Researcher: The target is a bacterial GIY-YIG domain-containing protein: MRLTDTQTATVYQLDILLTAEARITVGRLGEFLFPAGRYVYTGSARRKLDARIRRHLSRNKKLRWHIDYLLMVGAAEVVGVRLFEDGECAVNQATEGIVVAPGFGASDCRRGCGSHLKFSGHWHQF

The starting nanobody, numbered sequentially rather than by an antibody scheme, is: EVQLLESGGGEVQPGGSLRLSCAASGFTLGTVRMSWYRQAPGKQREWVSVIWEYGSTGYAESVKGRFTISRDNAKNTLYLQMSSLRAEDTAVYYCTSLILIDSGNFEIRIYWGQGTLVTVKP

Predicted structure:
């Protein structure tokens, strides 16, 4: 008997709600104005994907990746997580949205993505 | 069932103070991220303050130095102490909780209270 295990995913997306406009210095990438709204971040982990995602949900961490600078803003909240078996760049290129911080999360990208963070629309209230 | 119930709103003169309360039920408040938001008439809801599960706090620039977020884990209650109130602080204030309800699938749910009105009058 063969079981399909969702733990074979190595790629994830974070659905991020930023409820206040924020000017953020993203490591050495630069300073950008992030409009309030919804963002999708595409990332990957070869091993321990679960631990990676739990780190994104925690404030108890040192700043390491571009995404850390966004998620440490008090108005930023991860509101969803999606998992994929496809490659990180393929998932990101299929994701609609506007690039507000060129180069964000794309330091190792060889597929010309421009950014692995997409702004998908202004925040609408619950 | 998760519930968040705000109270403590009312009318106040400029320069006055109010303390908002948010009583939580259906979860342990001290184990999750809690935030205050506000919405003025005709405006988008804006973030005011946050307290994280380890006790660190953050504030919007417009309220920094005037507002203090805190919690009482024994009462399962979140607070927002507001001082030096201004006309632009007039809004409905909401507390929120973001809860990971299925850690195996990373299912996250956001809960909002009904809000409490703060009016700063001349």

Modeller: All structures and binding outcomes here are computed predictions, and none is measured.

Researcher: The binder's Arg33, in CDR1, hydrogen-bonds to the target backbone at Gly74 and Ala76 and rests against Glu77. Its Ser56, in CDR2, hydrogen-bonds to target Arg59. Does R33G/S56T improve or spoil binding?

Modeller: It is predicted to spoil it, leaving no reliable pose. Glycine cannot make arginine's side-chain bonds, though either mutation could be responsible. The starting design remains the current lead.

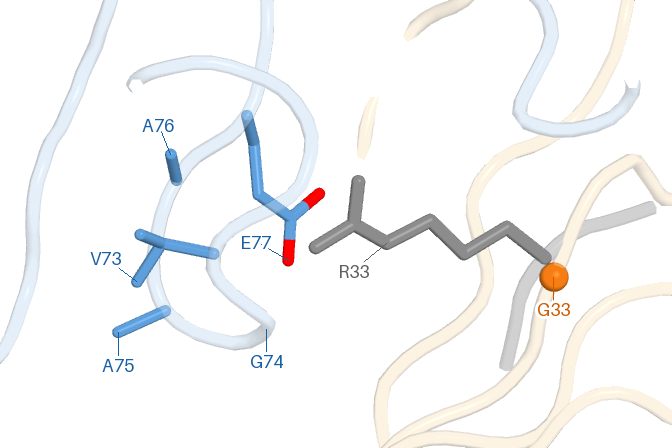
R33G overlaid on the earlier pose, with the old side chain gray, the new residue orange and target Val73 to Glu77 blue. Here and below, any dashes link polar atoms that lie close in one sampled model; the text counts only contacts that most of the models share.

Researcher: In CDR3, Leu98 lies against target Glu77, and Leu100 grazes target Arg54. How does L98M/L100Q compare with the current lead?

Modeller: Predicted binding is weaker, and the placement is uncertain. These modest contacts don't explain the loss.

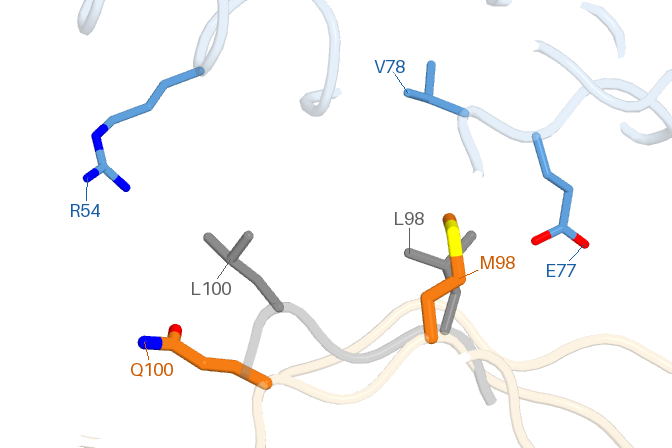
L98M/L100Q overlaid on the earlier pose, near target Arg54 and Glu77.

Researcher: Binder Ser56 hydrogen-bonds to target Arg59, and Ser103 in CDR3 bonds through its backbone to target Arg54. Does S56G/S103G hurt binding?

Modeller: Yes, in the prediction, and no clear pose emerges. Losing the Ser56 hydroxyl or loosening the loops could explain it.

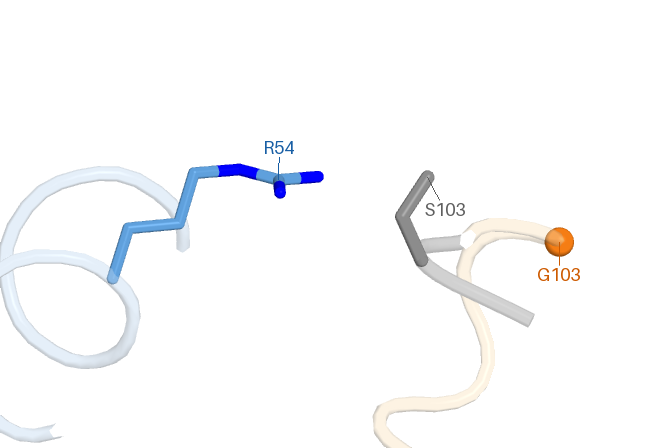
S103G overlaid on the earlier pose, near target Arg54.

Researcher: R33Y/I110V changes the backbone-binding arginine and CDR3's Ile110, which touches target Val79 and Phe126. How does recognition change?

Modeller: Modelled recognition worsens, with no dependable pose. This step cannot separate the two mutations.

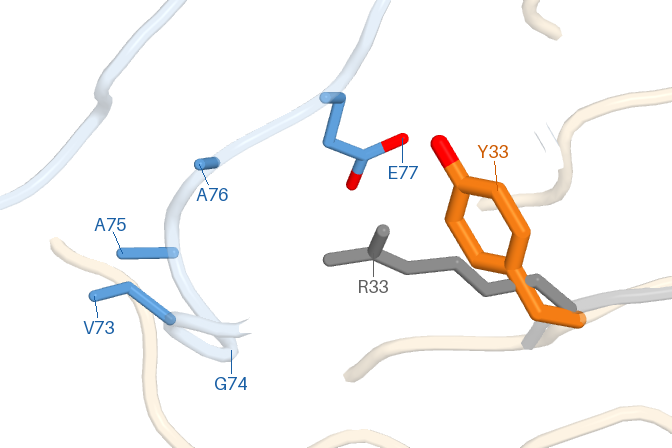
R33Y overlaid on the earlier pose, near target Gly74, Ala76 and Glu77.

Researcher: CDR2's Trp52 leans on target Arg59 and Gly74, while CDR3's Asn105 makes no lasting contact. Does W52R/N105Y help or harm?

Modeller: It is expected to harm binding, and the complex is uncertain. Arginine might repel target Arg59, though the tyrosine could also contribute.

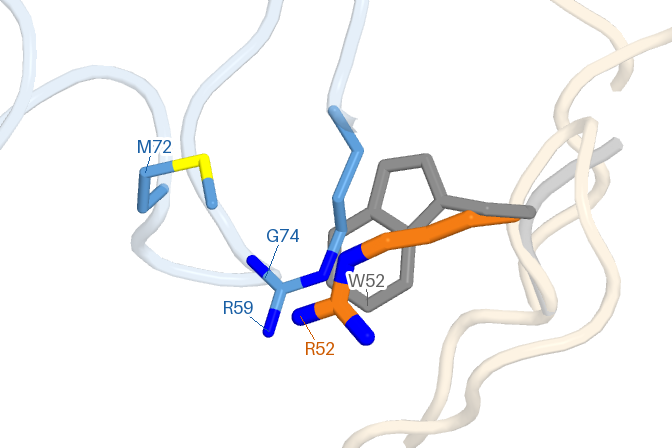
W52R overlaid on the earlier pose, near target Arg59 and Gly74.

Researcher: In CDR2, Val50 brushes target Gly74, and Tyr54 rests on target Asn60. How does V50L/Y54W bind by comparison?

Modeller: More weakly, by prediction, with no settled placement. Both side chains grow, so crowding is possible.

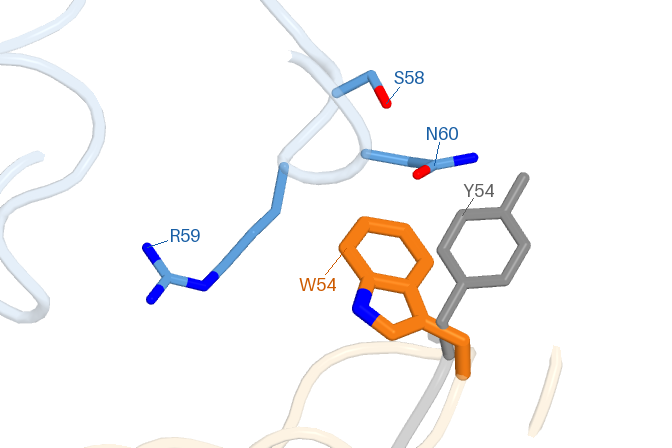
Y54W overlaid on the earlier pose, near target Arg59 and Asn60.

Researcher: R33I/F106T replaces the backbone-binding arginine and CDR3's Phe106, which nestles against target Asp50, Ile53, Arg54 and Val81. Does it hurt?

Modeller: Yes, predicted binding suffers, and no trustworthy pose remains. Either shorter side chain may fail to reach its partners.

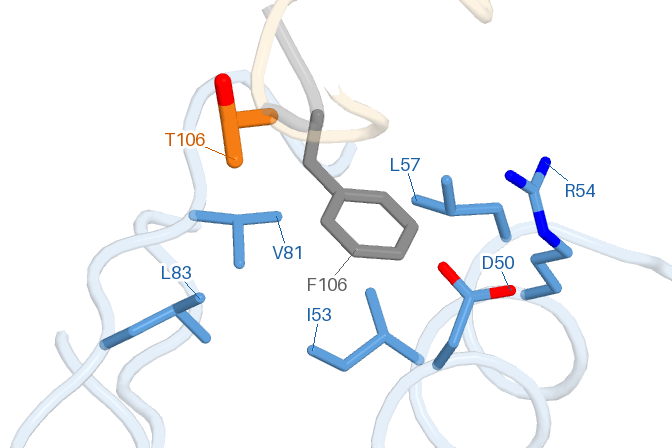
F106T overlaid on the earlier pose, near target Asp50, Ile53, Arg54 and Val81.

Researcher: How does R33Y alone, at the contact with target Gly74, Ala76 and Glu77, alter recognition?

Modeller: Computed recognition worsens and the pose is unclear, so this mutation is harmful by itself. Tyrosine probably cannot reproduce arginine's hydrogen bonds, and it offers target Glu77 no positive charge.

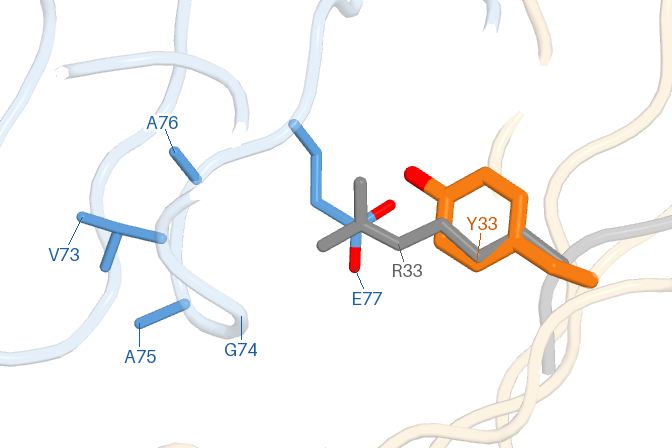
R33Y overlaid on the earlier pose, beside target Val73 to Glu77.

Researcher: CDR3's Ile108 sits against target Leu57, Val78 and Val79. Does I108L improve or spoil binding?

Modeller: It spoils predicted binding, leaving the placement in doubt. Leucine is similarly hydrophobic, so isoleucine's branching probably matters to the fit or the loop's shape.

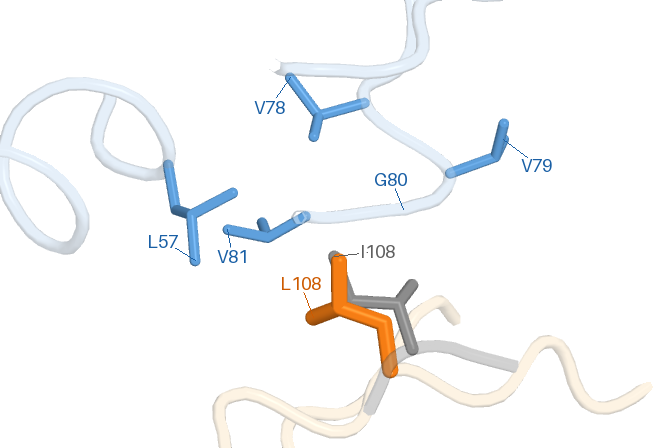
I108L beside target Leu57, Val78 and Val79.

Researcher: Binder Trp52 touches target Arg59 and Gly74, and binder Tyr54 touches target Asn60. How does W52R/Y54N compare?

Modeller: It is predicted to bind more weakly, without a reliable pose. Both variants containing W52R fare worse, which casts suspicion on it without isolating it.

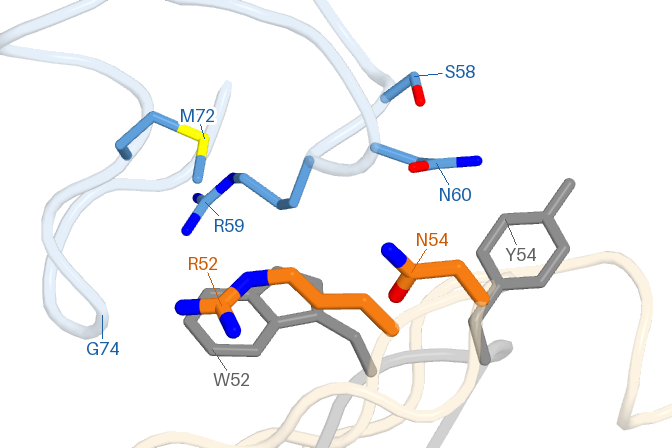
W52R/Y54N beside target Arg59, Asn60 and Gly74.

Researcher: Does F106S hurt, at the contact with target Asp50, Ile53, Arg54 and Val81?

Modeller: Yes, modelled binding weakens, and no convincing pose appears. Serine is probably too small and polar to cover that face of the target helix.

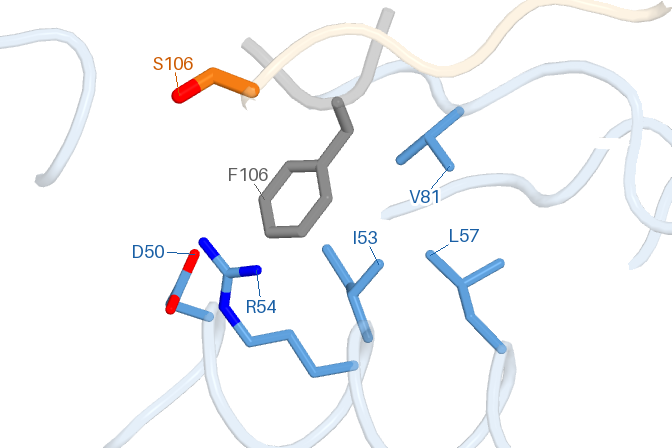
F106S overlaid on the earlier pose, near target Ile53, Arg54 and Val81.

Researcher: Binder Tyr54 touches target Asn60, while CDR3's Ile101 has no consistent partner. How does Y54D/I101V alter recognition?

Modeller: Predicted recognition improves greatly, and this becomes the current lead. Asp54 lies against target Arg59, while Val101 still lacks a steady contact. Framework Tyr37 gains contact with target Phe126, and binder Trp52 with target Val73. A smaller polar residue at 54 may let CDR2 settle better, but neither mutation can take sole credit.

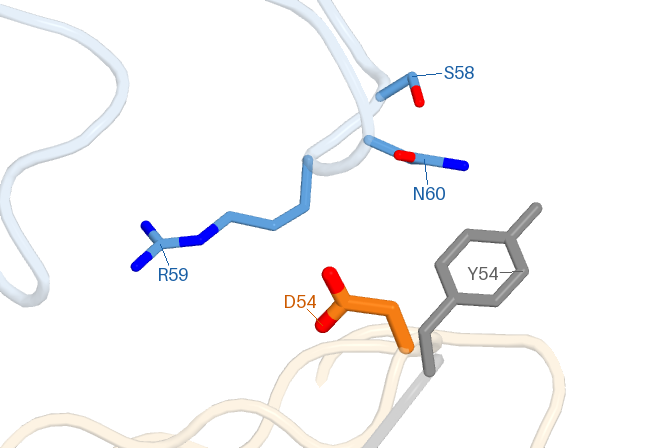
Y54D beside target Ser58, Arg59 and Asn60.

Researcher: Binder Trp52 now touches target Arg59, Val73 and Gly74, and binder Ile110 touches target Val79 and Phe126. Does W52Y/I110K help or harm?

Modeller: It harms predicted binding greatly, leaving no clear pose. The smaller ring may cover the target loop poorly, but this step alone cannot assign blame.

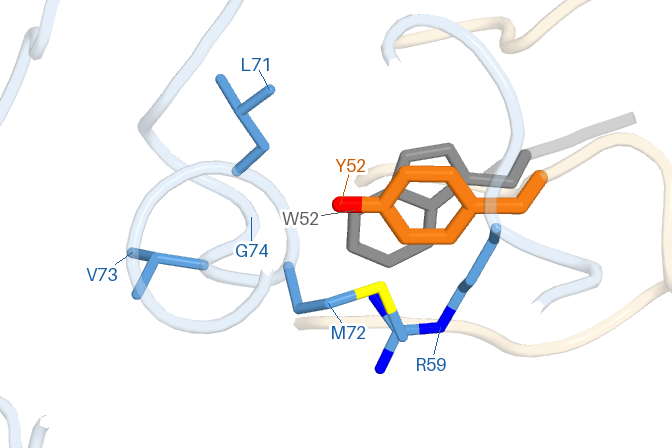
W52Y beside target Arg59, Val73 and Gly74.

Researcher: Binder Asp54 rests on target Arg59. How does D54N compare with the current lead?

Modeller: Expected binding is about the same, so Asp54 stays. Asn54 touches target Arg59 and hydrogen-bonds to target Asn60. Binder Glu53 gains a hydrogen bond to target Ser58, while binder Ser56 loses its bond to Arg59. Negative charge at 54 therefore seems unnecessary.

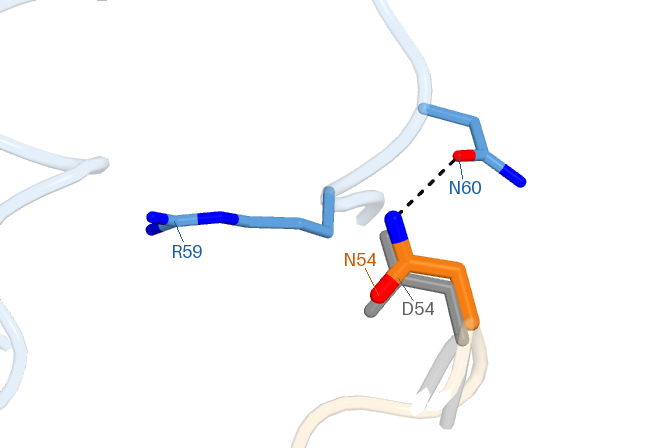
D54N beside target Arg59 and Asn60.

Researcher: Binder Arg33 now forms a salt bridge with target Glu77, alongside its bonds to the target backbone. Does R33G hurt?

Modeller: Yes, predicted binding falls sharply, with no dependable placement. Removing the side chain behind those interactions is the likely cause.

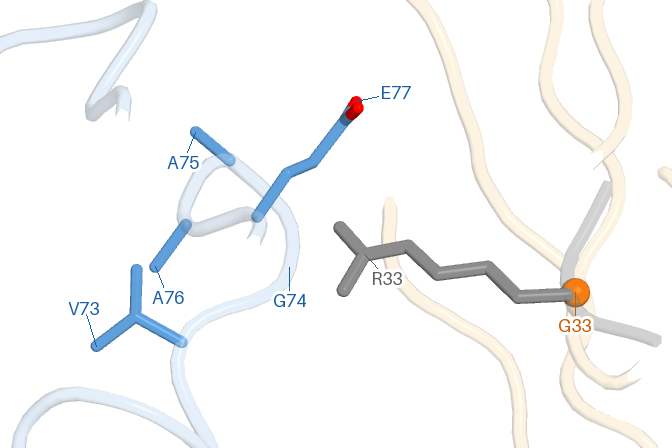
R33G overlaid on the earlier pose, near target Gly74, Ala76 and Glu77.

Researcher: Binder Trp52 covers target Arg59, Val73 and Gly74, and binder Phe106 covers the patch around target Ile53. How does W52R/F106L alter recognition?

Modeller: Modelled recognition is far worse, and the pose is unresolved. Losing either aromatic surface could account for it.

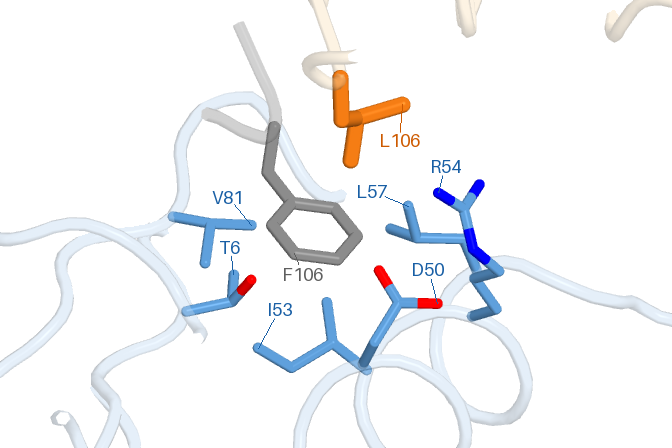
F106L overlaid on the earlier pose, near target Thr6, Ile53, Arg54 and Val81.

Researcher: Binder Ile110 contacts target Val79 and Phe126. Does I110K alone improve or spoil binding?

Modeller: It improves predicted binding and becomes the current lead. Lys110 trades those contacts for packing and a salt bridge with target Glu77, so charge pairing probably outweighs the lost hydrophobic contact. This suggests that W52Y, alone or in combination, causes the drop with W52Y/I110K.

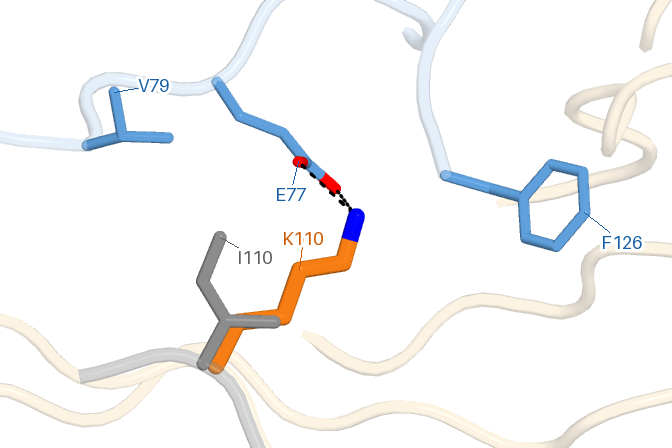
I110K beside target Glu77, Val79 and Phe126.

Researcher: Which design is best overall?

Modeller: The one carrying Y54D/I101V/I110K, predicted to be far better than the start and with a confidently modelled interface: EVQLLESGGGEVQPGGSLRLSCAASGFTLGTVRMSWYRQAPGKQREWVSVIWEDGSTGYAESVKGRFTISRDNAKNTLYLQMSSLRAEDTAVYYCTSLILVDSGNFEIRKYWGQGTLVTVKP

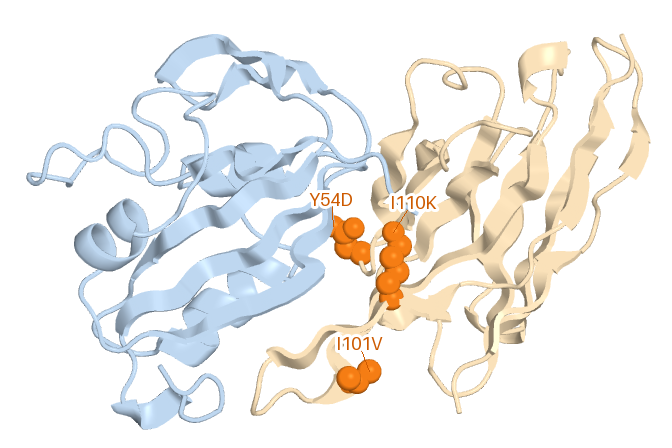
The final complex, with the target pale blue, the binder pale orange and side chains that differ from the start as orange spheres.

Researcher: What does this target want from a binder?

Modeller: The predictions favor positive side chains near target Glu77: Arg33, which also bonds to the neighbouring target backbone, and Lys110. They favor aromatic Phe106 against the target helix around Ile53, and branched Ile108 on target Leu57, Val78 and Val79. In CDR2, they point to broad Trp52 and a small polar residue, Asp or Asn, at 54, although the evidence for tryptophan and against the original tyrosine comes from paired mutations. Framework Tyr37 and Trp47 extend the interface. The clearest things to avoid are glycine or tyrosine at 33, serine at 106 and even leucine at 108.